# Design review: a minibinder against a bacterial DUF971 protein

The target was a bacterial protein containing a DUF971 domain, and the sequence used may represent only one domain of it.

Target sequence: MGVNKKTFAKEVSVNTAEQTLTIIWGDGHQTVFPLEGLRKSCPCAVCAGGHENMGKPIDPDIFKKPPTQTWTITNLEEMGNYAVQIYWGDGHNTGIYQWESLRSMCPCDICQPE

Starting minibinder, 72 residues: GRIYLLVNDDETIRLRLEERLDSSSMTRYTFRDENGRRLLIFLFGETARRFERDGEVDFFHNRRFYIFRRVN

Structure prediction before any mutation:
Amino acid sequence: MGVNKKTFAKEVSVNTAEQTLTIIWGDGHQTVFPLEGLRKSCPCAVCAGGHENMGKPIDPDIFKKPPTQTWTITNLEEMGNYAVQIYWGDGHNTGIYQWESLRSMCPCDICQPE
Amino acid sequence: GRIYLLVNDDETIRLRLEERLDSSSMTRYTFRDENGRRLLIFLFGETARRFERDGEVDFFHNRRFYIFRRVN
């Protein structure tokens, strides 16, 4: 069982007061996503602007934008061992975020130098 | 509801459990802190099993490390 620790999520927390979703990865790295950027980067067909746009790279500045509202997450559901479906408080739940994509999107200075 | 803690050298944060849901690969906890603010915690795989077995695991919250601990 050769699990890639860099993209294996050990724990996730959603803090509504801080407006963050935090992932601790199997290699010990921490990713903190502002909920605004996470919601705006939803990979589903509607949010991407059509099926042909699904899976395209996310604007790296999306996590730097000021929030437009208070977001809530009501649930996460794992899709196999490779992705998570996020259930948003606005009723949106069609986004399947791959763990590998979430790790590559980490906005910290180590993962995004510059 | 049942009480859980986030503990480090400086503080103890008390979390009142509102809901616990299990699936084959993860456990979801829904908490309220002492100020009524909601915190969702998801533990996956071996971390979930260790927490169920031992009653505690290392946890990162608000840029600080805590021990996440079940109280009885």
């Amino acid at each position: 069982m050769g699990v890639n620790k860099k993209t294996f999520a050990k724990e996730v927390s959603v803090n509504t007061a801080e407006q963050t979703l935090t992932i601790i990865w199997g290699d010990g790295h921490q990713t903190v996503f502002p909920l605004e950027g996470l919601r705006k980067s939803c990979p589903c067909a509607v949010c991407a602007g059509g099926h042909e746009n699904m899976g395209k790279p996310i604007d790296p500045d999306i996590f730097k934008k000021p929030p437009t509202q208070t977001w809530t997450i009501t649930n996460l559901e794992e899709m196999g061992n490779y992705a998570v479906q996020i259930y948003w408080g606005d009723g949106h739940n069609t986004g399947i975020y791959q763990w590998e994509s979430l790790r590559s999107m980490c906005p910290c200075d180590i993962c995004q130098p510059e | 509801g049942r009480i859980y803690l986030l503990v480090n050298d400086d503080e103890t944060i008390r979390l009142r459990l509102e809901e616990r849901l299990d699936s084959s690969s993860m456990t979801r906890y829904t908490f309220r802190d002492e100020n009524g603010r909601r915190l969702l915690i998801f533990l996956f795989g071996e971390t979930a099993r260790r927490f169920e077995r031992d009653g505690e695991v290392d946890f990162f919250h608000n840029r600080r490390f805590y021990i996440f601990r079940r109280v009885n």

The site centered on the target strand running from K10 to N15. To one side lay target T22, I24, Q30 and V32, and to the other lay the target segment from I73 to E78, along with W99 from a helix. All structures and outcomes described here came from computational prediction rather than measurement, and real binding may differ.

In the starting design, binder strand 4 paired with the central target strand through backbone hydrogen bonds, from L40 to target V14, F42 to target V12 and F44 to target K10. Binder strand 5 placed F59 and F60 on one side of this pairing, while binder S25 and R28 reached the other. Each candidate was built from, and compared with, the best design up to that point, called the working design. All changes were made in the binder.

## The aromatic residues of strands 4 and 5

The first candidate, F59M, was strongly disfavored by the calculation. On binder strand 5, F59 had rested against target E11 and S13, and with methionine there the binder could not be placed reliably. A flat, rigid ring may have covered this stretch of target strand better than a flexible chain could, even one that was also hydrophobic.

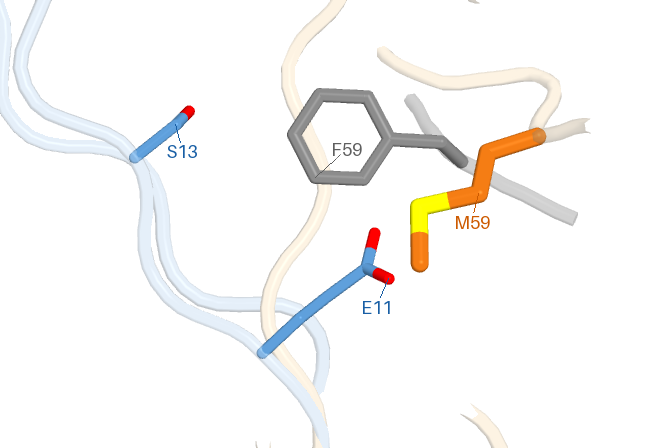
F59M overlaid on the earlier design's pose, with the old side chain in gray, the new one in orange, and target E11 and S13 in blue. Throughout, dashed lines are the polar contacts of just the one model drawn; the text goes by what most predictions agree on, which may be fewer bonds.

F44S+F59Y was predicted to be strongly deleterious. Binder F44 had been nestled among target A9, K10, E11, V12, E78 and W99, a surface that serine was too small to cover. Tyrosine kept the ring at position 59 but added a hydroxyl. No trustworthy complex emerged, and although the loss of the F44 ring was the more drastic chemical change, the two effects could not be separated.

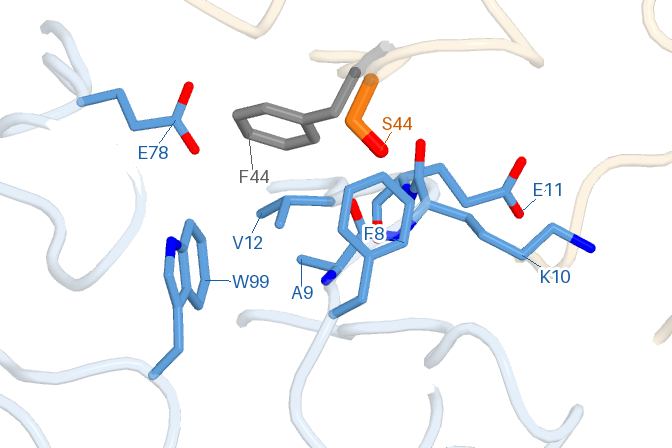
F44S overlaid on the earlier design's pose, with target F8 through V12, E78 and W99.

With F42Q, the candidate was again strongly disfavored. In the middle of binder strand 4, F42 had contacted target V12, N75 and L76, bridging two segments of the site. Glutamine could in principle have kept the backbone hydrogen bond, but the binder's placement became uncertain. A polar amide was probably a poor partner for the target's valine and leucine.

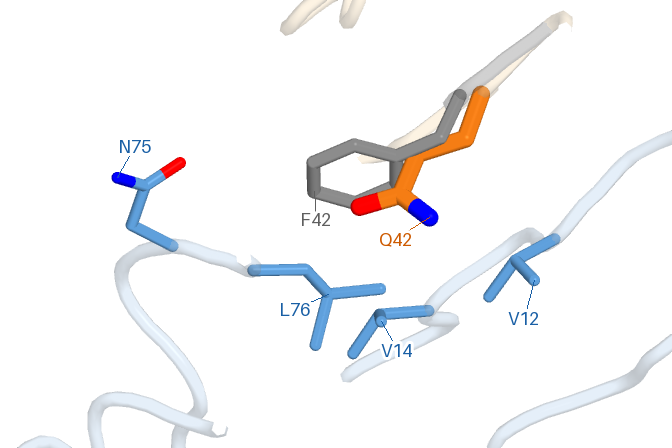
F42Q superimposed on the earlier design's pose, beside target V12, V14, N75 and L76.

The calculation disfavored R28N+F60L. From binder strand 3, R28 had hydrogen-bonded to target N75 and the backbone of target T74, while F60 had lain against target I24 and Q30. Both replacements were smaller and may have fallen short of these partners. Without a dependable model of the complex, neither change could be singled out, and the starting sequence remained the working design.

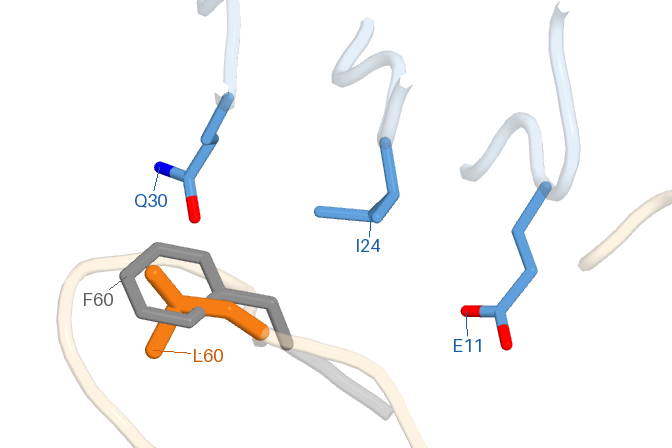
F60L with target E11, I24 and Q30.

## Along the paired strand

R37N+R38E was predicted to be strongly beneficial and became the working design. At this end of binder strand 4, N37 lay against target A17 just as R37 had. R38 had donated a hydrogen bond to the backbone of target I73, whereas E38 only grazed target V14, N15, T16 and I73. Binder R28 also lost its packing against target N75.

These contacts did not explain the gain. Replacing adjacent arginines with a neutral and an acidic residue may have eased charge repulsion within an arginine-rich binder, but neither change was tested alone. Both were carried forward.

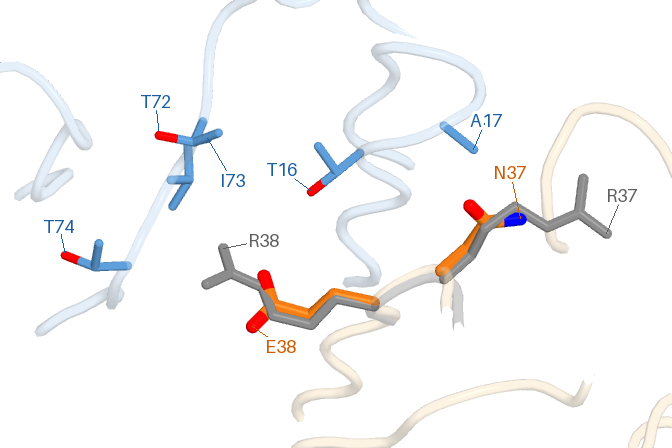
R37N+R38E with target T16, A17, T72, I73 and T74.

F42L, made on this new background, was strongly disfavored. Leucine preserved the backbone bond to target V12 and the packing against target V12 and L76, but it no longer reached target N75. Together with the glutamine result, this suggested that hydrophobicity alone was insufficient at position 42, and that the length and flat face of the ring mattered too.

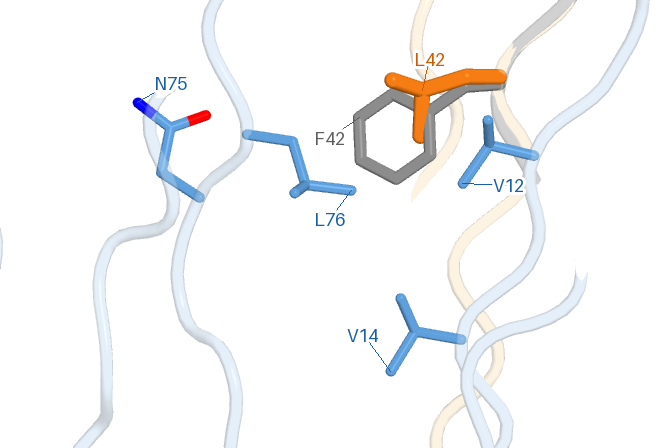
F42L among target V12, V14, N75 and L76.

For F42I+N62G, the prediction was deleterious. Like leucine, isoleucine held on to target V12 and L76 and gave up target N75. In a binder loop, N62 had hydrogen-bonded to and leaned on target E18, which glycine scarcely reached, and binder F60 lost a contact with target T22. The penalty was milder than for F42L, but the accompanying loop change prevented a clean comparison of the two aliphatic residues.

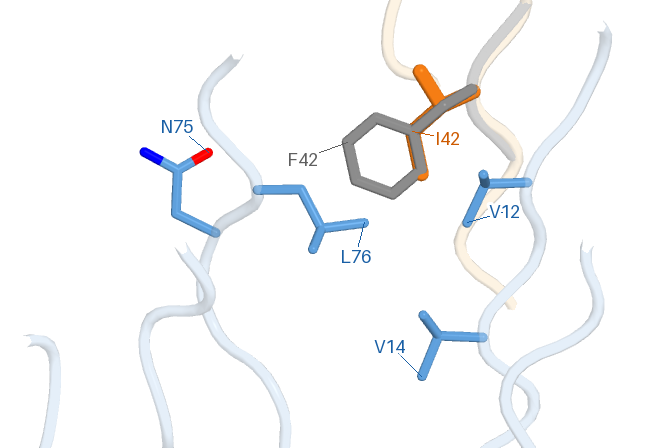
F42I with target V12, V14, N75 and L76.

L40N+F44M was predicted to be strongly deleterious. Both positions kept their backbone bonds, but N40 lost the side-chain contact that leucine had made with target V14. M44 still met target K10, E78 and W99, while letting go of target A9, E11 and V12. Elsewhere, binder M26 gained a contact with target E77, and binder R28 lost its hydrogen bond to target N75. Strand pairing apparently could not make up for thinner nonpolar packing around it.

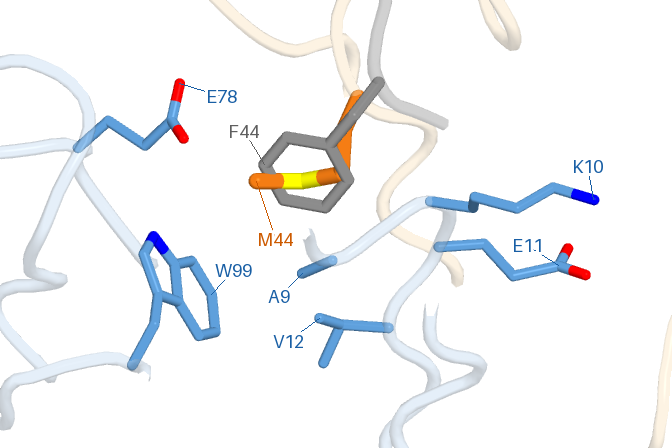
F44M with target A9 through V12, E78 and W99.

The single change L40F was strongly disfavored by the calculation. Phenylalanine made the same backbone bond and side-chain contact with target V14 as leucine had, but binder F42 lost its contact with target N75. Residues two apart on a strand point the same way, so the added ring may have crowded F42 without gaining a new partner of its own.

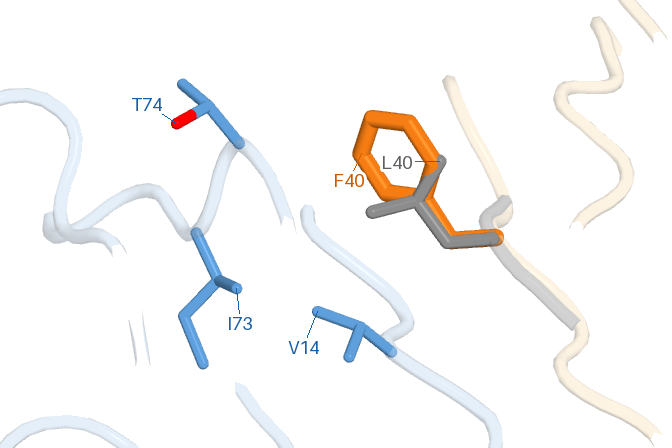
L40F beside target V14, I73 and T74.

R28Y+I41L also came out as strongly deleterious in the prediction. In the working design, R28 hydrogen-bonded to target N75, whereas tyrosine bonded to the backbone of target T74. Binder position 41 only brushed target V12 and S13 with either side chain, and binder F60 lost target T22. The cost could have come from losing a flexible, charged donor, from replacing a strand-favoring isoleucine, or from both.

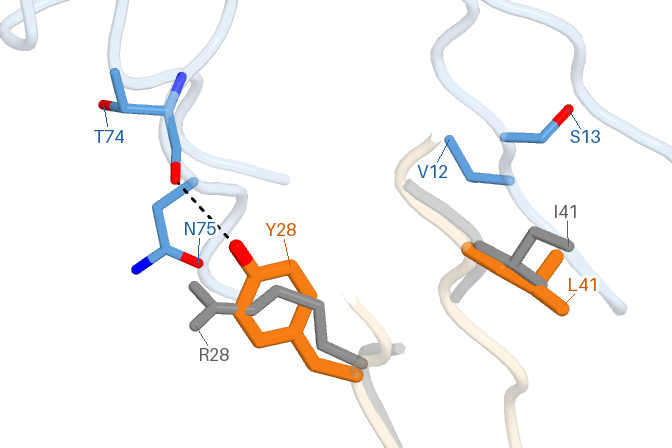
R28Y+I41L with target V12, S13, T74 and N75.

I41N+F42Q was strongly disfavored, and no reliable binding arrangement was found. I41 had made little contact with the target, so asparagine there may have mattered mainly to the binder's own strand. F42Q had already produced a similar result alone in the starting design, making the removal of the ring from target V12, N75 and L76 a plausible explanation in itself.

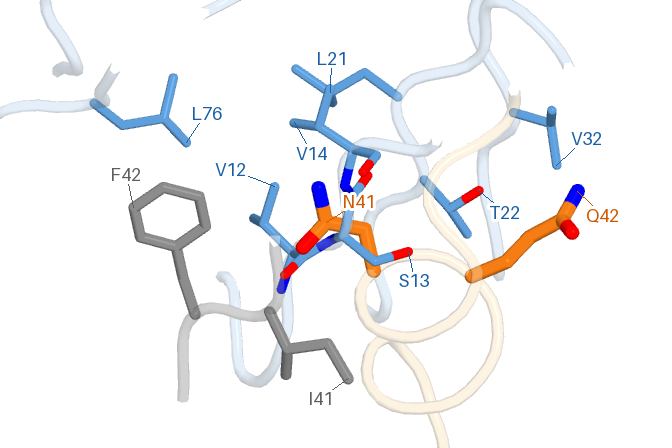
I41N+F42Q overlaid on the earlier design's pose, with target V12, S13, V14, L21, T22, V32 and L76.

The pair F44V+N62V was predicted to be strongly deleterious. Valine at 44 retained the backbone bond to target K10 but packed only against target F8 and K10, abandoning the broader patch that included target V12, E78 and W99. Valine at 62 could not replace asparagine's hydrogen bond to target E18 and made only glancing contacts. Binder M26 picked up target W99, while binder F60 lost target T22. Either substitution could have contributed.

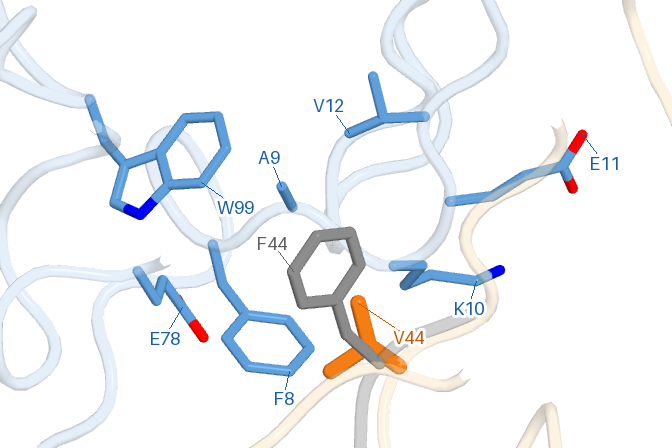
F44V with target F8 through V12, E78 and W99.

L40M+F44W was disfavored by the calculation. Methionine kept the interactions with target V14 and extended to target I73. Tryptophan lay against target A9, K10 and V12, but lost target E11, E78 and W99, as well as the backbone bond to target K10. Binder F59 also parted from target E11. The larger ring may have been unable to fit without disturbing the strand pairing, although its effect was not isolated from that of L40M.

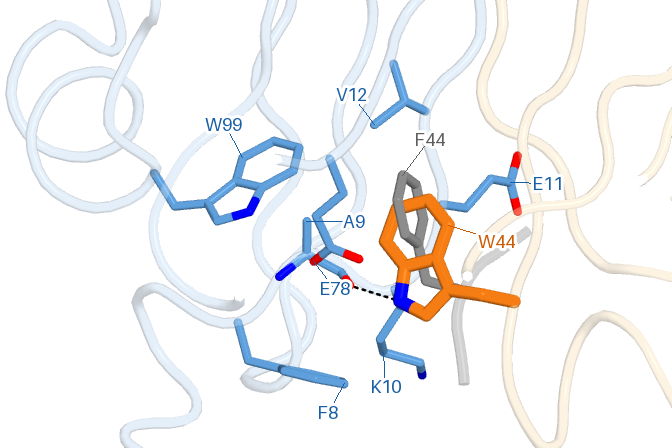
F44W with target F8 through V12, E78 and W99.

## Strand 3 and the flanks of the pairing

M26Y was favored by the calculation and joined R37N+R38E in the working design. On binder strand 3, methionine had only skimmed target L76 and E78. Tyrosine formed a hydrogen bond to the backbone of target L76, while binder F44 lost its contact with target E11. Turning a loose approach into a defined polar interaction was a plausible source of the gain.

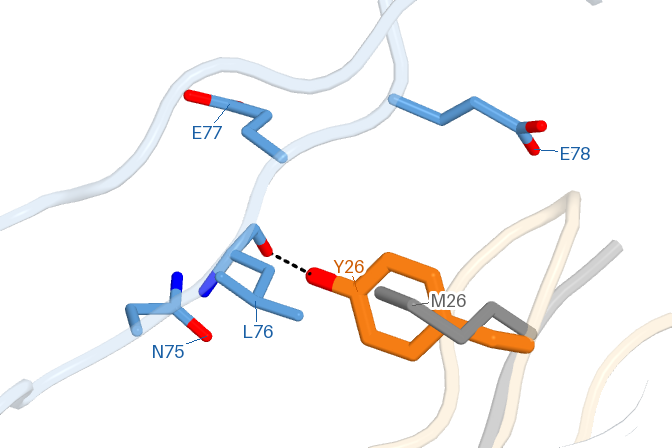
M26Y beside target N75, L76, E77 and E78.

F44H was predicted to be deleterious. Histidine kept the backbone bond to target K10 but, like valine, packed only against target F8 and K10. The surroundings rearranged: binder Y26 moved its hydrogen bond from the backbone of target L76 to that of target A9, and binder S23 and the S25 backbone gained bonds to target E78. Contacts from binder T47 to target E11 and binder F60 to target T22 disappeared. The new polar bonds apparently did not compensate for a smaller, more polar ring that left target V12 and W99.

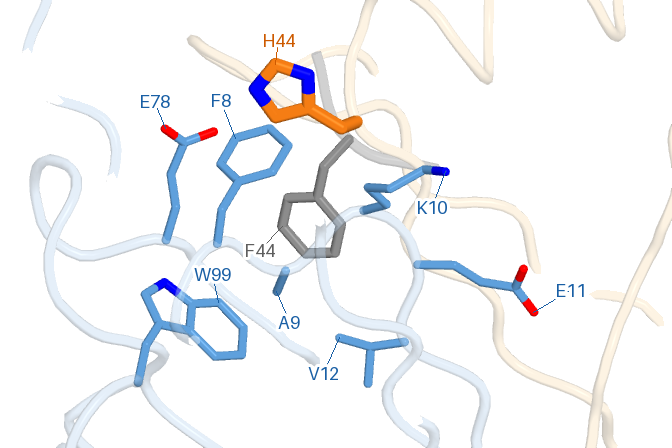
F44H with target F8 through V12, E78 and W99.

Y26M+V57I was disfavored. Restoring methionine removed the hydrogen bond to the backbone of target L76, and binder F44 regained target E11. On binder strand 5, position 57 remained at the fringe of target E11 with either residue. The result was consistent with undoing the benefit of tyrosine, leaving the effect of V57I unknown.

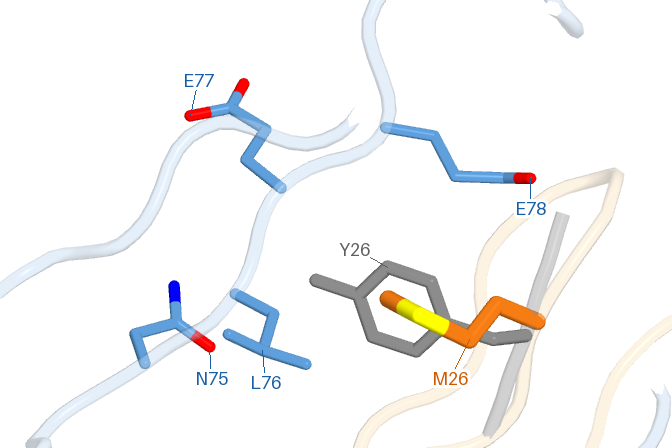
Y26M beside target N75, L76, E77 and E78.

For L40F+F60Q, the predicted effect was deleterious. F40 again added no partner beyond target V14. Binder F60 had spanned target T22, I24 and Q30, of which glutamine retained only I24. Binder N62 gained hydrogen bonds to target E18 and T22, and binder F44 recovered target E11, but binder T47, F59 and F65 lost their respective contacts with target E11, S13 and Q30. Because L40F had been disfavored alone, the penalty could not be assigned to F60Q.

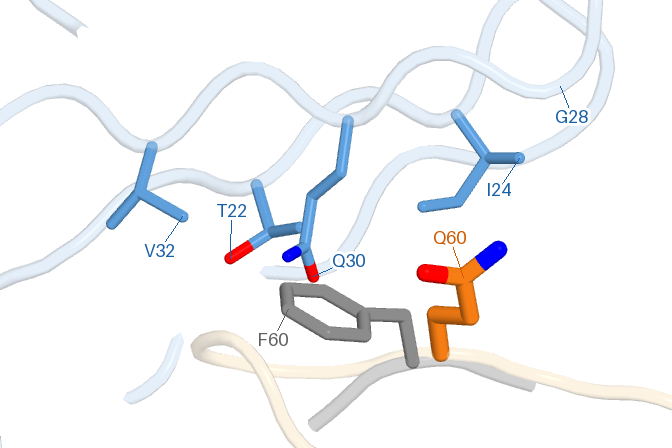
F60Q with target T22, I24, G28, Q30 and V32.

S25M+L39E was strongly disfavored by the calculation, which gave no dependable placement of the binder. The loop residue S25 had hydrogen-bonded to target E78, something a methionine side chain could not do. On strand 4, L39 had rested on target N15, and glutamate introduced a charge that may have been costly to bury there. Either change could have unsettled the interface.

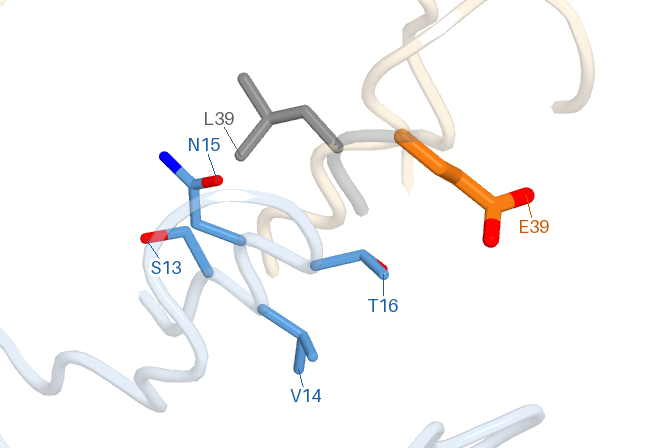
L39E superimposed on the earlier design's pose, with target S13, V14, N15 and T16.

Y26M+Y66M was predicted to be beneficial and became the working design. As before, M26 gave up the bond to target L76 and binder F44 regained target E11, while binder F60 lost target T22. Position 66, on binder strand 6, had no persistent target contact as either tyrosine or methionine, so the contacts did not explain the gain.

This candidate differed from the earlier R37N+R38E design only by Y66M, yet it surpassed the Y26 design that had replaced that one. The comparison pointed to Y66M as the helpful change, perhaps acting through the binder's own packing. Y26 and M66 were never tested together.

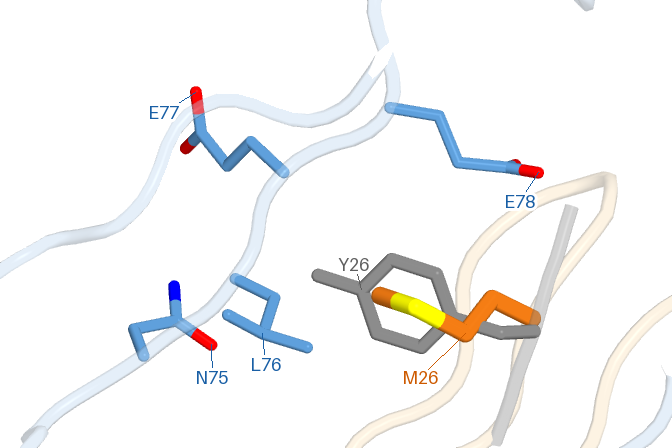
Y26M with target N75 through E78.

## The whole interface

The best design overall carried R37N+R38E+Y66M. It was strongly favored over the starting design, and its interface was predicted with confidence.

Final sequence: GRIYLLVNDDETIRLRLEERLDSSSMTRYTFRDENGNELLIFLFGETARRFERDGEVDFFHNRRFMIFRRVN

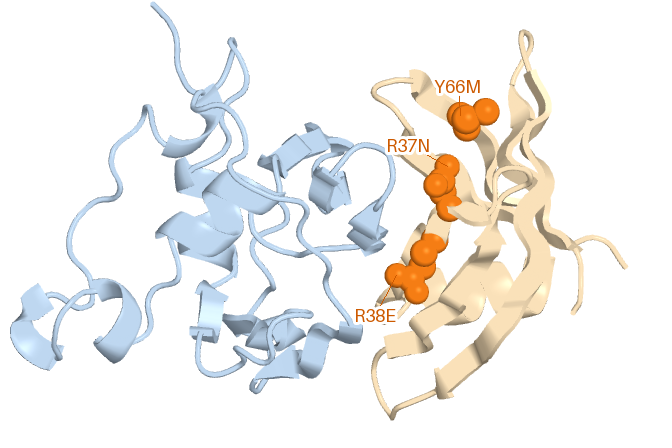
The whole final complex, with the target in pale blue, the binder in pale orange and the side chains changed by R37N+R38E+Y66M as orange spheres.

The predictions favored a binder strand paired along the target's, with backbone bonds from binder positions 38, 40, 42 and 44 to target T16, V14, V12 and K10, respectively. Phenylalanine was preferred at 42, where it bridged target V12, N75 and L76, and at 44, where it reached from the paired target strand to target E78 and W99. Every candidate that replaced either ring was disfavored, though often alongside a second change. At 40, a medium-sized aliphatic residue, leucine, suited target V14.

On the flanks, the favored designs kept aromatic rings at binder 59 and 60, against target E11 and target I24 and Q30. They also kept hydrogen-bonding side chains at binder 25, 28 and 62, which in the final model met target E78, target T74 and N75, and target N15, respectively. Of these flanking positions, only 59 was tested alone. Gains came from replacing the arginines at 37 and 38 with asparagine and glutamate, from methionine at 66 and, separately, from tyrosine at 26.

The predictions argued against polar or smaller residues in place of the central phenylalanines, against methionine at 59, and against extra bulk at 40 and possibly 44. They favored keeping the nonpolar packing around the paired strand intact, even where a replacement brought new hydrogen bonds, and seeking improvements at its edges and within the binder itself.